# Substitutions in a nanobody designed against ParE

The target was the plasmid stabilization system protein ParE from Bradyrhizobium.

Target sequence: MNIRYTLPALADLDSILTYIAEASPQGAARVQKRIQDVIGLLLAHPEIGLRTDDPDIRRLTTTPYPFLVIYEIGTQEIIIHAIRHGARDPGRMPGARDSD

Starting nanobody (VHH), numbered sequentially along the chain: EVQLVESGGGLVQPGGSLRLSCAASGFTFSKYFMSWVRQAPGKGLEWVATIIRSGGFAYYVDSVKGRFTISRDNAKKSLYLQMNSLRAEDTAVYYCARLGLKGGGLLTVENFDHRGQGTLVTVSS

The two are predicted to dock like this:
Amino acid sequence: MNIRYTLPALADLDSILTYIAEASPQGAARVQKRIQDVIGLLLAHPEIGLRTDDPDIRRLTTTPYPFLVIYEIGTQEIIIHAIRHGARDPGRMPGARDSD
Amino acid sequence: EVQLVESGGGLVQPGGSLRLSCAASGFTFSKYFMSWVRQAPGKGLEWVATIIRSGGFAYYVDSVKGRFTISRDNAKKSLYLQMNSLRAEDTAVYYCARLGLKGGGLLTVENFDHRGQGTLVTVSS
Repeated sequence: MNIRYTLPALADLDSILTYIAEASPQGAARVQKRIQDVIGLLLAHPEIGLRTDDPDIRRLTTTPYPFLVIYEIGTQEIIIHAIRHGARDPGRMPGARDSD
Repeated sequence: EVQLVESGGGLVQPGGSLRLSCAASGFTFSKYFMSWVRQAPGKGLEWVATIIRSGGFAYYVDSVKGRFTISRDNAKKSLYLQMNSLRAEDTAVYYCARLGLKGGGLLTVENFDHRGQGTLVTVSS
């Protein structure tokens, strides 16, 4: 059983860690380690994440941090699809203008 | 023109260590994810490790995890691979590779749009 990342998931990690590091390099290192540790649990416990509306996709929290690991259990691999902020990401936009 | 120049390869005993370097030029180094890939004699290209733009997260093929460390220095436009506890199976030409900006799927060797000429690592008694 292997962990694999999509390109969007790697981009999510980069954005999150870069954002945190601008204020706290040590904070970014702690978040990185926690995310890596949580993803590592999936090798032994692939089903610990909560199911989503998509039956193939699960989400797992990175407590105490507000990030969600979005993943899929494949045949011989765990696929990390995204790392999302649990609705507290200040850079998150709905994609439409607010001044309508 | 994108240029990637690897160095640091050589002959080393099993259990030994080497540090590979890659000097990058011709592009904005800090805007690209960077990887090491390798090709063993008579084999296809194998992905080894990838590091995100900031250097804050790295991802490795299982066979080198715990033994190899990828790192980068954006100010020096350089990529590194520290290889410890080397084994005969690590014998290969090692290439510094730039990850292309296109794609939305799993990371594969087809996602690398440029690589250098490589540096040979031979692990042998």

All structures and binding effects were computed rather than measured, and may be mistaken.

## F57L+G104F

Compared with the parent (the best design so far, here the starting nanobody), F57L+G104F was predicted to reduce affinity sharply. In the parent, Phe57 of CDR2 lay against the target's Tyr5, Leu10, Leu13, Gln32 and Gln36, while Gly104 of CDR3 only grazed target residues Thr6 to Pro8. The mutant could not be placed reliably on ParE. Removing a well-packed ring or crowding CDR3 with a new one could each have been responsible.

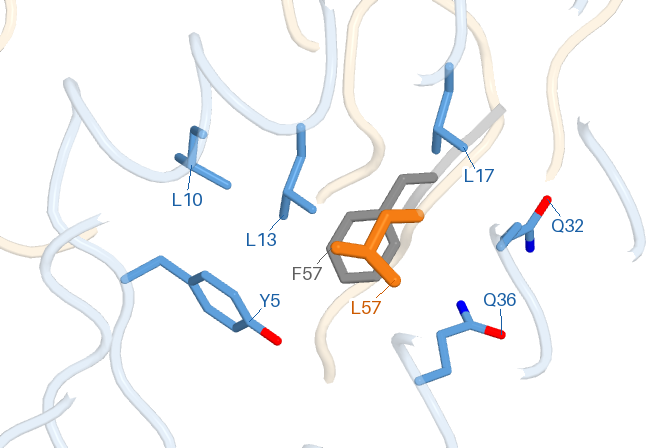
F57L beside target Tyr5, Leu10, Leu13, Gln32 and Gln36, with the old side chain gray, the new one orange and target residues blue. Throughout, dashed lines are the polar contacts of just the one model drawn; only those that persist from model to model count as bonds in the text.

## R53N+G105I

R53N+G105I weakened predicted binding. The binder's Arg53 had made a salt bridge and a backbone hydrogen bond with target Asp14, and its Gly105 a backbone-to-backbone hydrogen bond with target Leu7. No dependable structure emerged for the mutant, but asparagine lacks the charge for a salt bridge, and branched isoleucine cannot adopt many of glycine's backbone shapes.

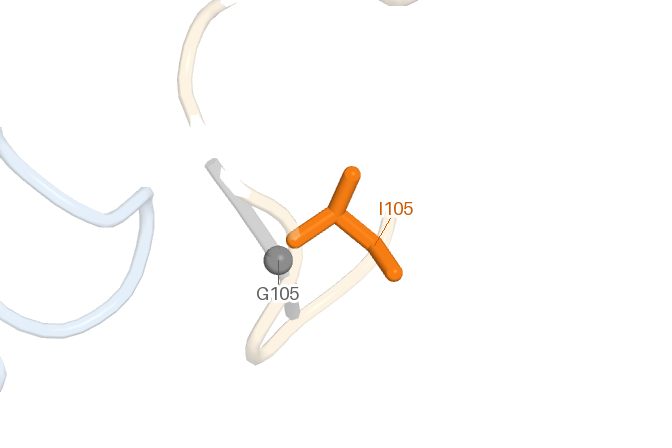
G105I, with no target residue near enough to be drawn.

## I52Y

With I52Y in place, binding was expected to fall far below that of the parent. Ile52 in CDR2 had rested against Asp14 on a target helix, and the mutant's binding mode was uncertain. A tyrosine ring was probably too large for the space between the nanobody and that helix.

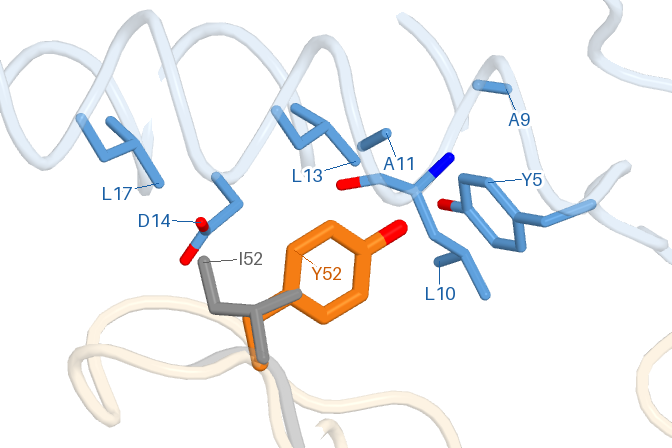
I52Y overlaid on the parent's pose, near target Leu10, Ala11, Leu13, Asp14 and Leu17.

## I52L+G104D

When I52L+G104D was modeled, the complex was stabilized. Where the binder's Ile52 had reached only target Asp14, Leu52 also met Leu10 and Leu13. Leucine is the same size as isoleucine but branches farther from the backbone, which may have suited these hydrophobic helix residues.

In CDR3, Asp104 settled against target Pro8, which glycine had only brushed. The binder's Gly56 gained a backbone hydrogen bond to target Gln32, while its Ser54 lost one to target Asp14. Neither substitution could be credited alone, and both were carried forward in the new parent.

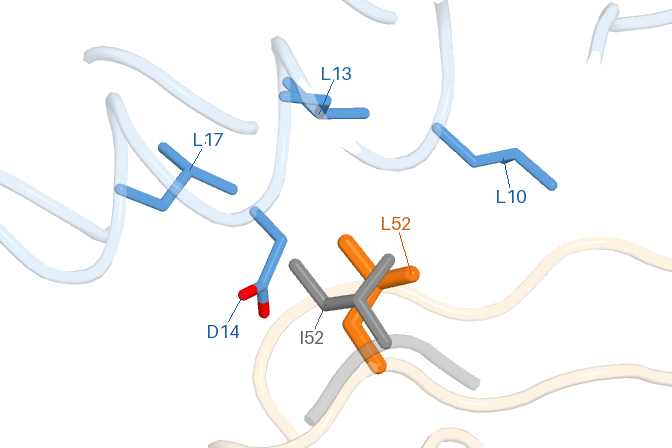
I52L with target Leu10, Leu13, Asp14 and Leu17.

## Y59S+L107Y

Predicted affinity following Y59S+L107Y turned out much lower. Both binder positions had engaged the target's N-terminal strand: Tyr59 lay along Arg4 and Tyr5 and hydrogen-bonded to the Tyr5 backbone, while Leu107 bonded to the same residues through its own backbone. The mutant had no convincing bound arrangement. Serine was probably too short to stand in for tyrosine, and a ring at position 107 may have been hard to accommodate.

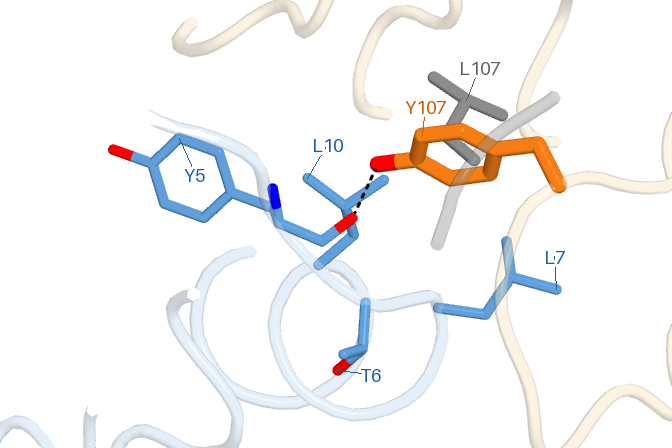
L107Y with target Tyr5, Thr6, Leu7 and Leu10.

## F57L+Y59L

Relative to the parent, F57L+Y59L was predicted to reduce affinity. The binder's Leu57 still touched target Leu13, Gln32 and Gln36 but no longer reached Tyr5. Its Leu59 kept only the packing against target Tyr5, giving up Arg4, Leu10 and the hydrogen bond. Hydrophobic character alone seemed a poor replacement for the reach of the rings and the tyrosine hydroxyl.

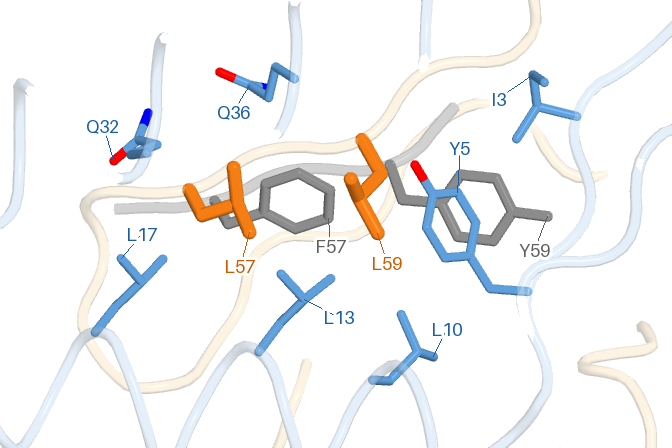
F57L+Y59L among target Ile3, Tyr5, Leu10, Leu13, Gln32 and Gln36.

## F33V

F33V greatly improved predicted binding. Phe33 in CDR1 had contacted target Leu10 and Asp14, whereas valine touched only Asp14. Elsewhere, the binder's Arg53 gained target Thr18 and its Leu101 gained target Ala11, although its Leu99 left target Leu7.

The ring may have propped the target helix away from the neighboring loops, so a smaller side chain could help despite touching less itself. Val33 was kept in the parent.

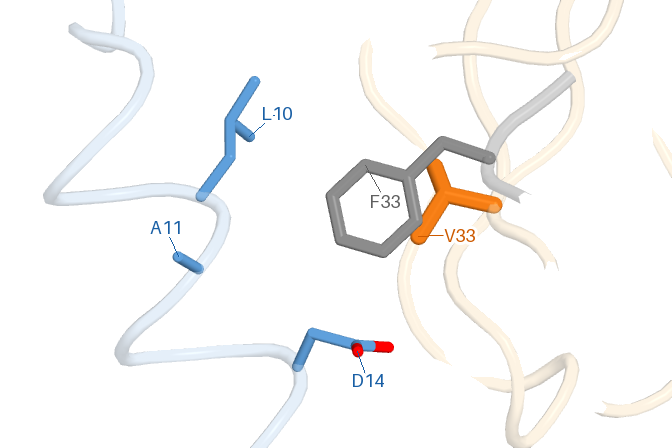
F33V facing target Leu10, Ala11 and Asp14.

## L107I

Once L107I was introduced, binding was expected to increase relative to the parent. By this stage the binder's Leu107 only skimmed target Arg4, Tyr5, Leu7 and Leu10, whereas isoleucine packed against Leu10. Branching close to the backbone probably put hydrophobic surface where the helix could meet it. This mutant became the parent.

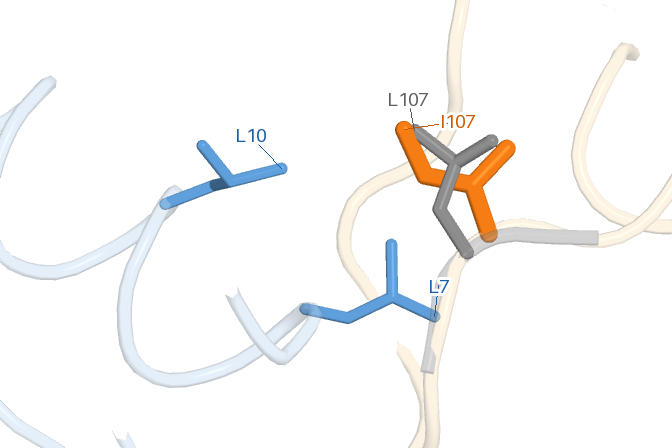
L107I next to target Leu7 and Leu10.

## D104G+I107L

When D104G+I107L was modeled, the complex was strongly destabilized. Both substitutions restored starting residues. At binder position 107, leucine leaned on target Leu7 instead of Leu10, consistent with the earlier preference for isoleucine. Position 104 made only glancing contact with either residue, so the contacts did not explain any role it had, though glycine may have loosened CDR3.

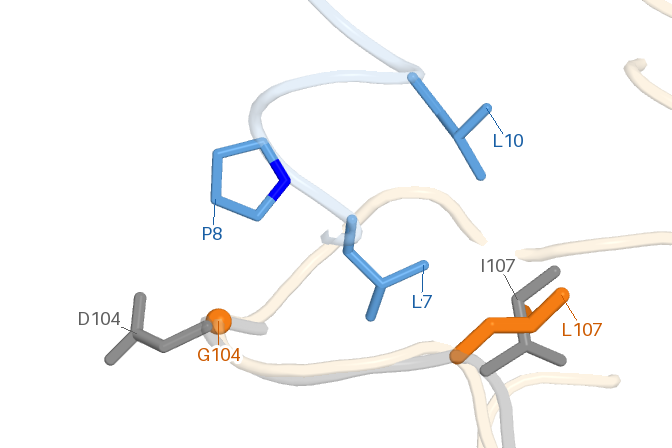
D104G+I107L with target Leu7, Pro8 and Leu10.

## V33F+L101G

Computed affinity following V33F+L101G was far lower. The binder's restored Phe33 covered target Leu10, Ala11 and Asp14, but glycine at 101 gave up leucine's hold on Leu10 and Ala11, and binder Arg53 lost target Thr18.

Some contacts returned: the binder's Leu52 and Phe57 reached target Leu10, and its Ser54 bonded to target Asp14 again. These did not compensate. Positions 33 and 101 appeared to compete for the same patch of helix, with Leu101 the better occupant.

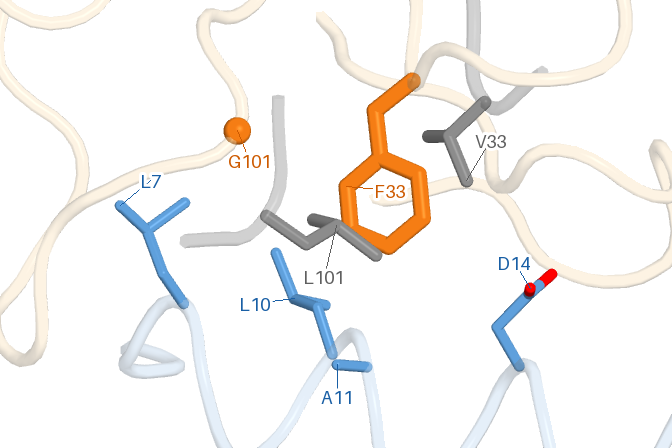
V33F+L101G around target Leu7, Leu10, Ala11 and Asp14.

## G103L

G103L, compared with the parent, was predicted to reduce affinity substantially. The new leucine pressed on target Leu7, which glycine had scarcely reached, and the binder's Leu99 and Ile107 joined it there. Meanwhile, binder Leu101 lost target Leu10 and Ala11, and binder Val33 lost target Asp14. CDR3 seemed to have shifted toward Leu7 at the expense of more useful packing farther along the helix.

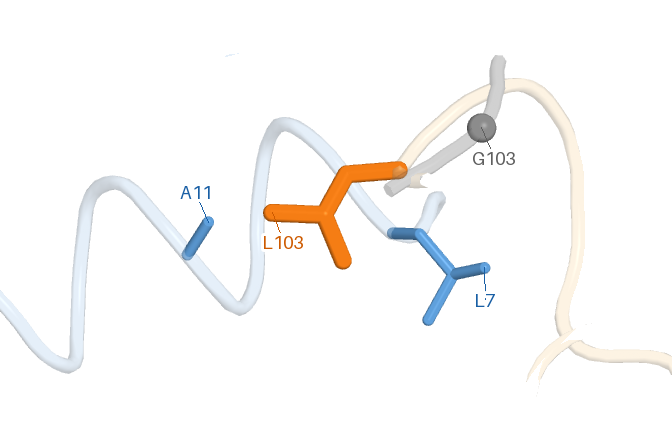
G103L near target Leu7 and Ala11.

## G56M+G100D

G56M+G100D strengthened binding in the model. Met56 in CDR2 kept the backbone hydrogen bond to target Gln32 and added packing against Pro25 and Ala28, nonpolar helix residues well suited to a flexible hydrophobic side chain. Asp100 in CDR3, like the glycine before it, hardly touched target Leu7, and binder Val33 lost its contact with target Asp14.

The contacts pointed toward methionine, but no mutant separated the two substitutions. Both passed into the parent.

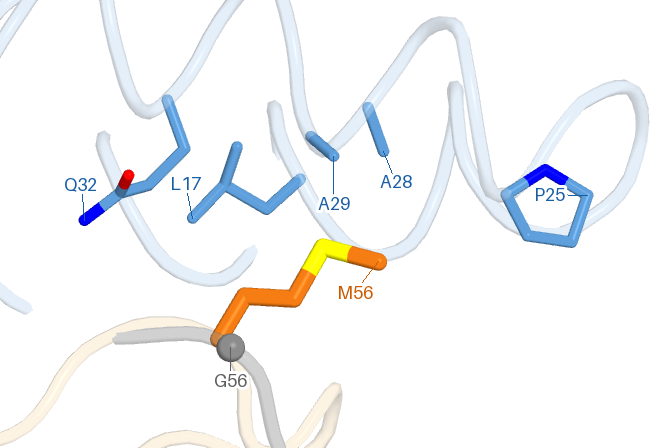
G56M with target Leu17, Pro25, Ala28, Ala29 and Gln32.

## R53N+G105V

For the R53N+G105V mutant, binding was expected to drop steeply from the parent's level. The parent's Arg53 had paired with target Asp14 and lain against Thr18, and its Gly105 had bonded to the backbone of target Leu7. As with R53N+G105I, the complex could not be modeled with confidence. Both mutants combined a lost charge with a branched residue in place of glycine, so the two possible costs remained entangled.

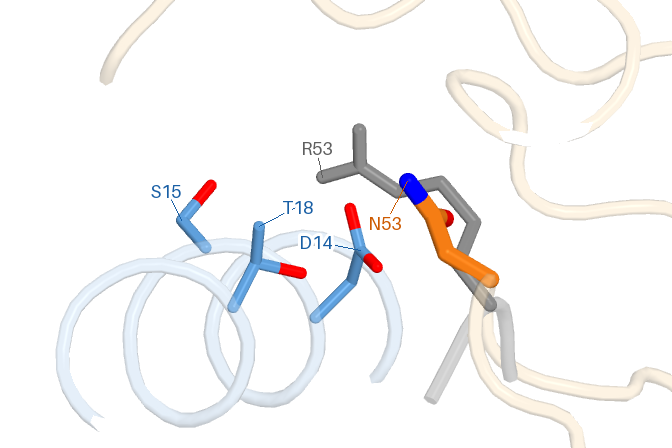
R53N beside target Asp14, Ser15 and Thr18.

## R53L+F57W

Modeling R53L+F57W gave a markedly less stable complex. The binder's Leu53 retained the packing and backbone hydrogen bond with target Asp14 but could not form the salt bridge. Its Trp57 spread farther than phenylalanine, adding target Gln32, Ile35 and Ile39.

However, binder Met56 lost target Pro25, and binder Tyr59 lost both target Arg4 and its hydrogen bond to target Tyr5. The missing charge, displacement of neighbors by the larger ring, or both may have outweighed the added packing.

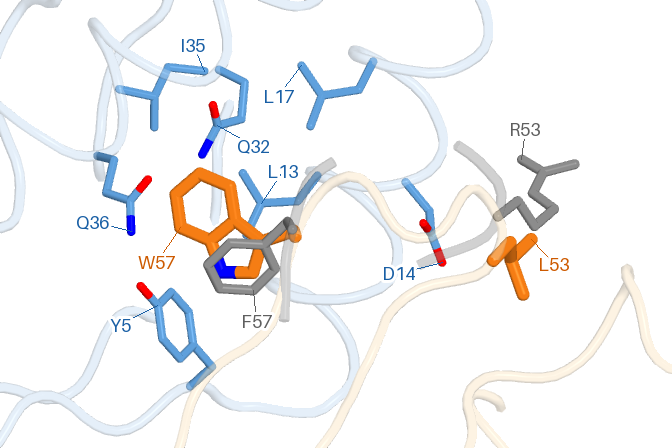
R53L+F57W with target Tyr5, Leu13, Asp14, Gln32, Ile35 and Gln36.

## L52K+L99F

Affinity following L52K+L99F came out much lower in the prediction. The parent's Leu52 had sat against target Leu13 and Asp14, while its Leu99 was only just in reach of target Leu7. The mutant yielded no trustworthy pose. Lysine might seem a natural partner for Asp14, but burying its charge beside Leu13 could have been costly, and phenylalanine may also have disturbed CDR3.

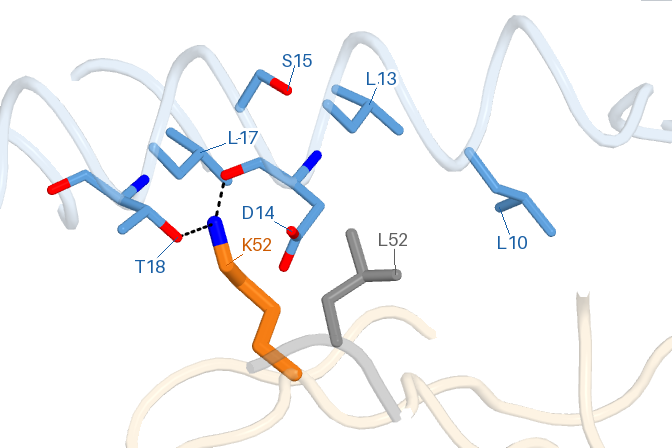
L52K near target Leu10, Leu13, Asp14, Leu17 and Thr18.

## Y59R

Against the parent, Y59R was predicted to cause a large loss of affinity. The binder's Arg59 still touched target Tyr5, but it hydrogen-bonded to the backbone of Ile3 instead of Tyr5 and no longer covered Arg4 or Leu10. The binder's framework residue Asp62 lost its salt bridge with target Arg4 and its contact with Asn2, and binder Met56 lost its bond to target Gln32. A positive charge placed near target Arg4 may have upset the fit along the strand.

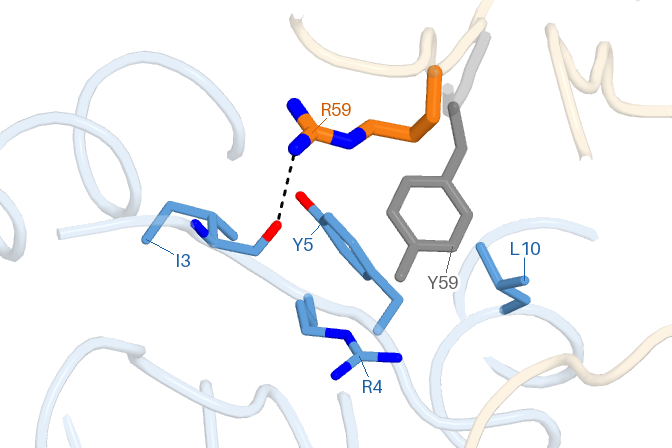
Y59R alongside target Ile3, Arg4, Tyr5 and Leu10.

## F57Y+Y59M

F57Y+Y59M severely weakened computed binding. The binder's Tyr57 traded packing on target Tyr5 for a hydrogen bond and added contact with Leu17 and Gln32. Its Met59 stayed against target Tyr5 and Leu10 but lost Arg4 and the bond to the strand backbone. Binder Asp62 again let go of target Asn2 and Arg4, and binder Met56 left target Pro25. The resemblance to Y59R suggested that Tyr59 helped position Asp62, although F57Y may have shared the blame.

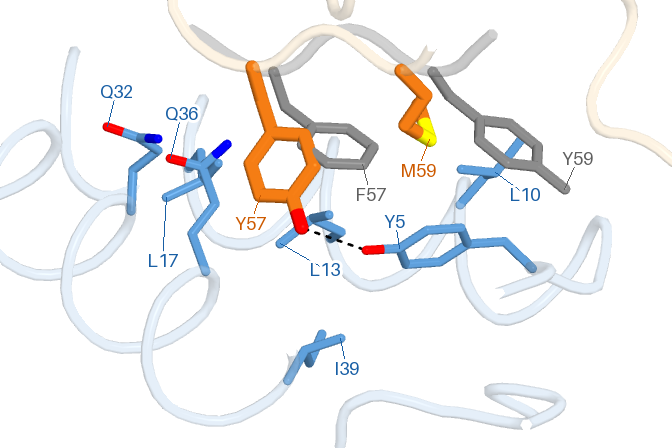
F57Y+Y59M with target Tyr5, Leu10, Leu13, Leu17, Gln32 and Gln36.

## F33V+I52L+G56M+G100D+G104D+L107I

The best design overall combined these substitutions. It was predicted to bind far better than the starting nanobody, and its interface was modeled with confidence.

Final sequence: EVQLVESGGGLVQPGGSLRLSCAASGFTFSKYVMSWVRQAPGKGLEWVATILRSGMFAYYVDSVKGRFTISRDNAKKSLYLQMNSLRAEDTAVYYCARLDLKGDGLITVENFDHRGQGTLVTVSS

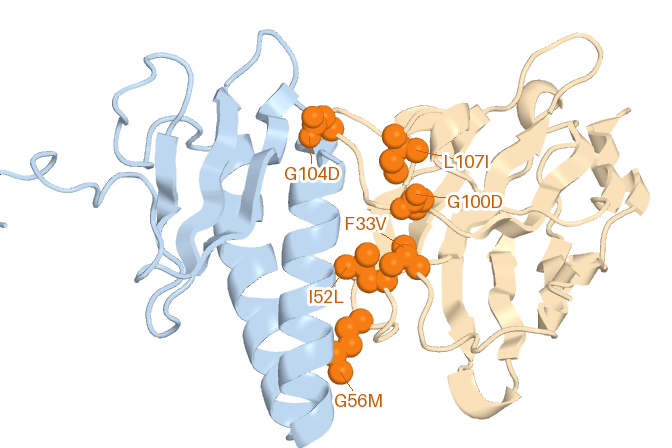
The whole final complex, with the target pale blue, the binder pale orange and side chains that differ from the start as orange spheres.

## What the predictions favored against ParE

CDR2 carried much of the interface. The predictions favored leucine at binder position 52 against target Leu13 and Asp14, arginine at 53 to pair with Asp14, and phenylalanine at 57 among Tyr5, Leu13 and Gln36. Methionine at 56, introduced together with Asp100, extended the footprint to target Pro25 and Ala28. Along the target strand, the preferred arrangement was tyrosine at 59, offering a ring and a hydrogen bond, with an acidic residue at 62 opposite target Arg4.

Around target Leu10 and Ala11, the predictions favored aliphatic packing from the binder's Leu101 and Ile107, with a small valine at 33 apparently leaving room for it. The best CDR3 also carried aspartate at 104 and glycines at 103 and 105, the latter bonding to the backbone of target Leu7.

The clearest things to avoid, each seen as a single substitution, were phenylalanine at 33, tyrosine at 52, arginine at 59 and leucine at 103. Every mutant that replaced the binder's Arg53, Phe57 or Gly105 also lost predicted affinity, though always alongside another change. Larger side chains tended to fare poorly when their new contacts came at the cost of their neighbors' grip on the target's helix and strand.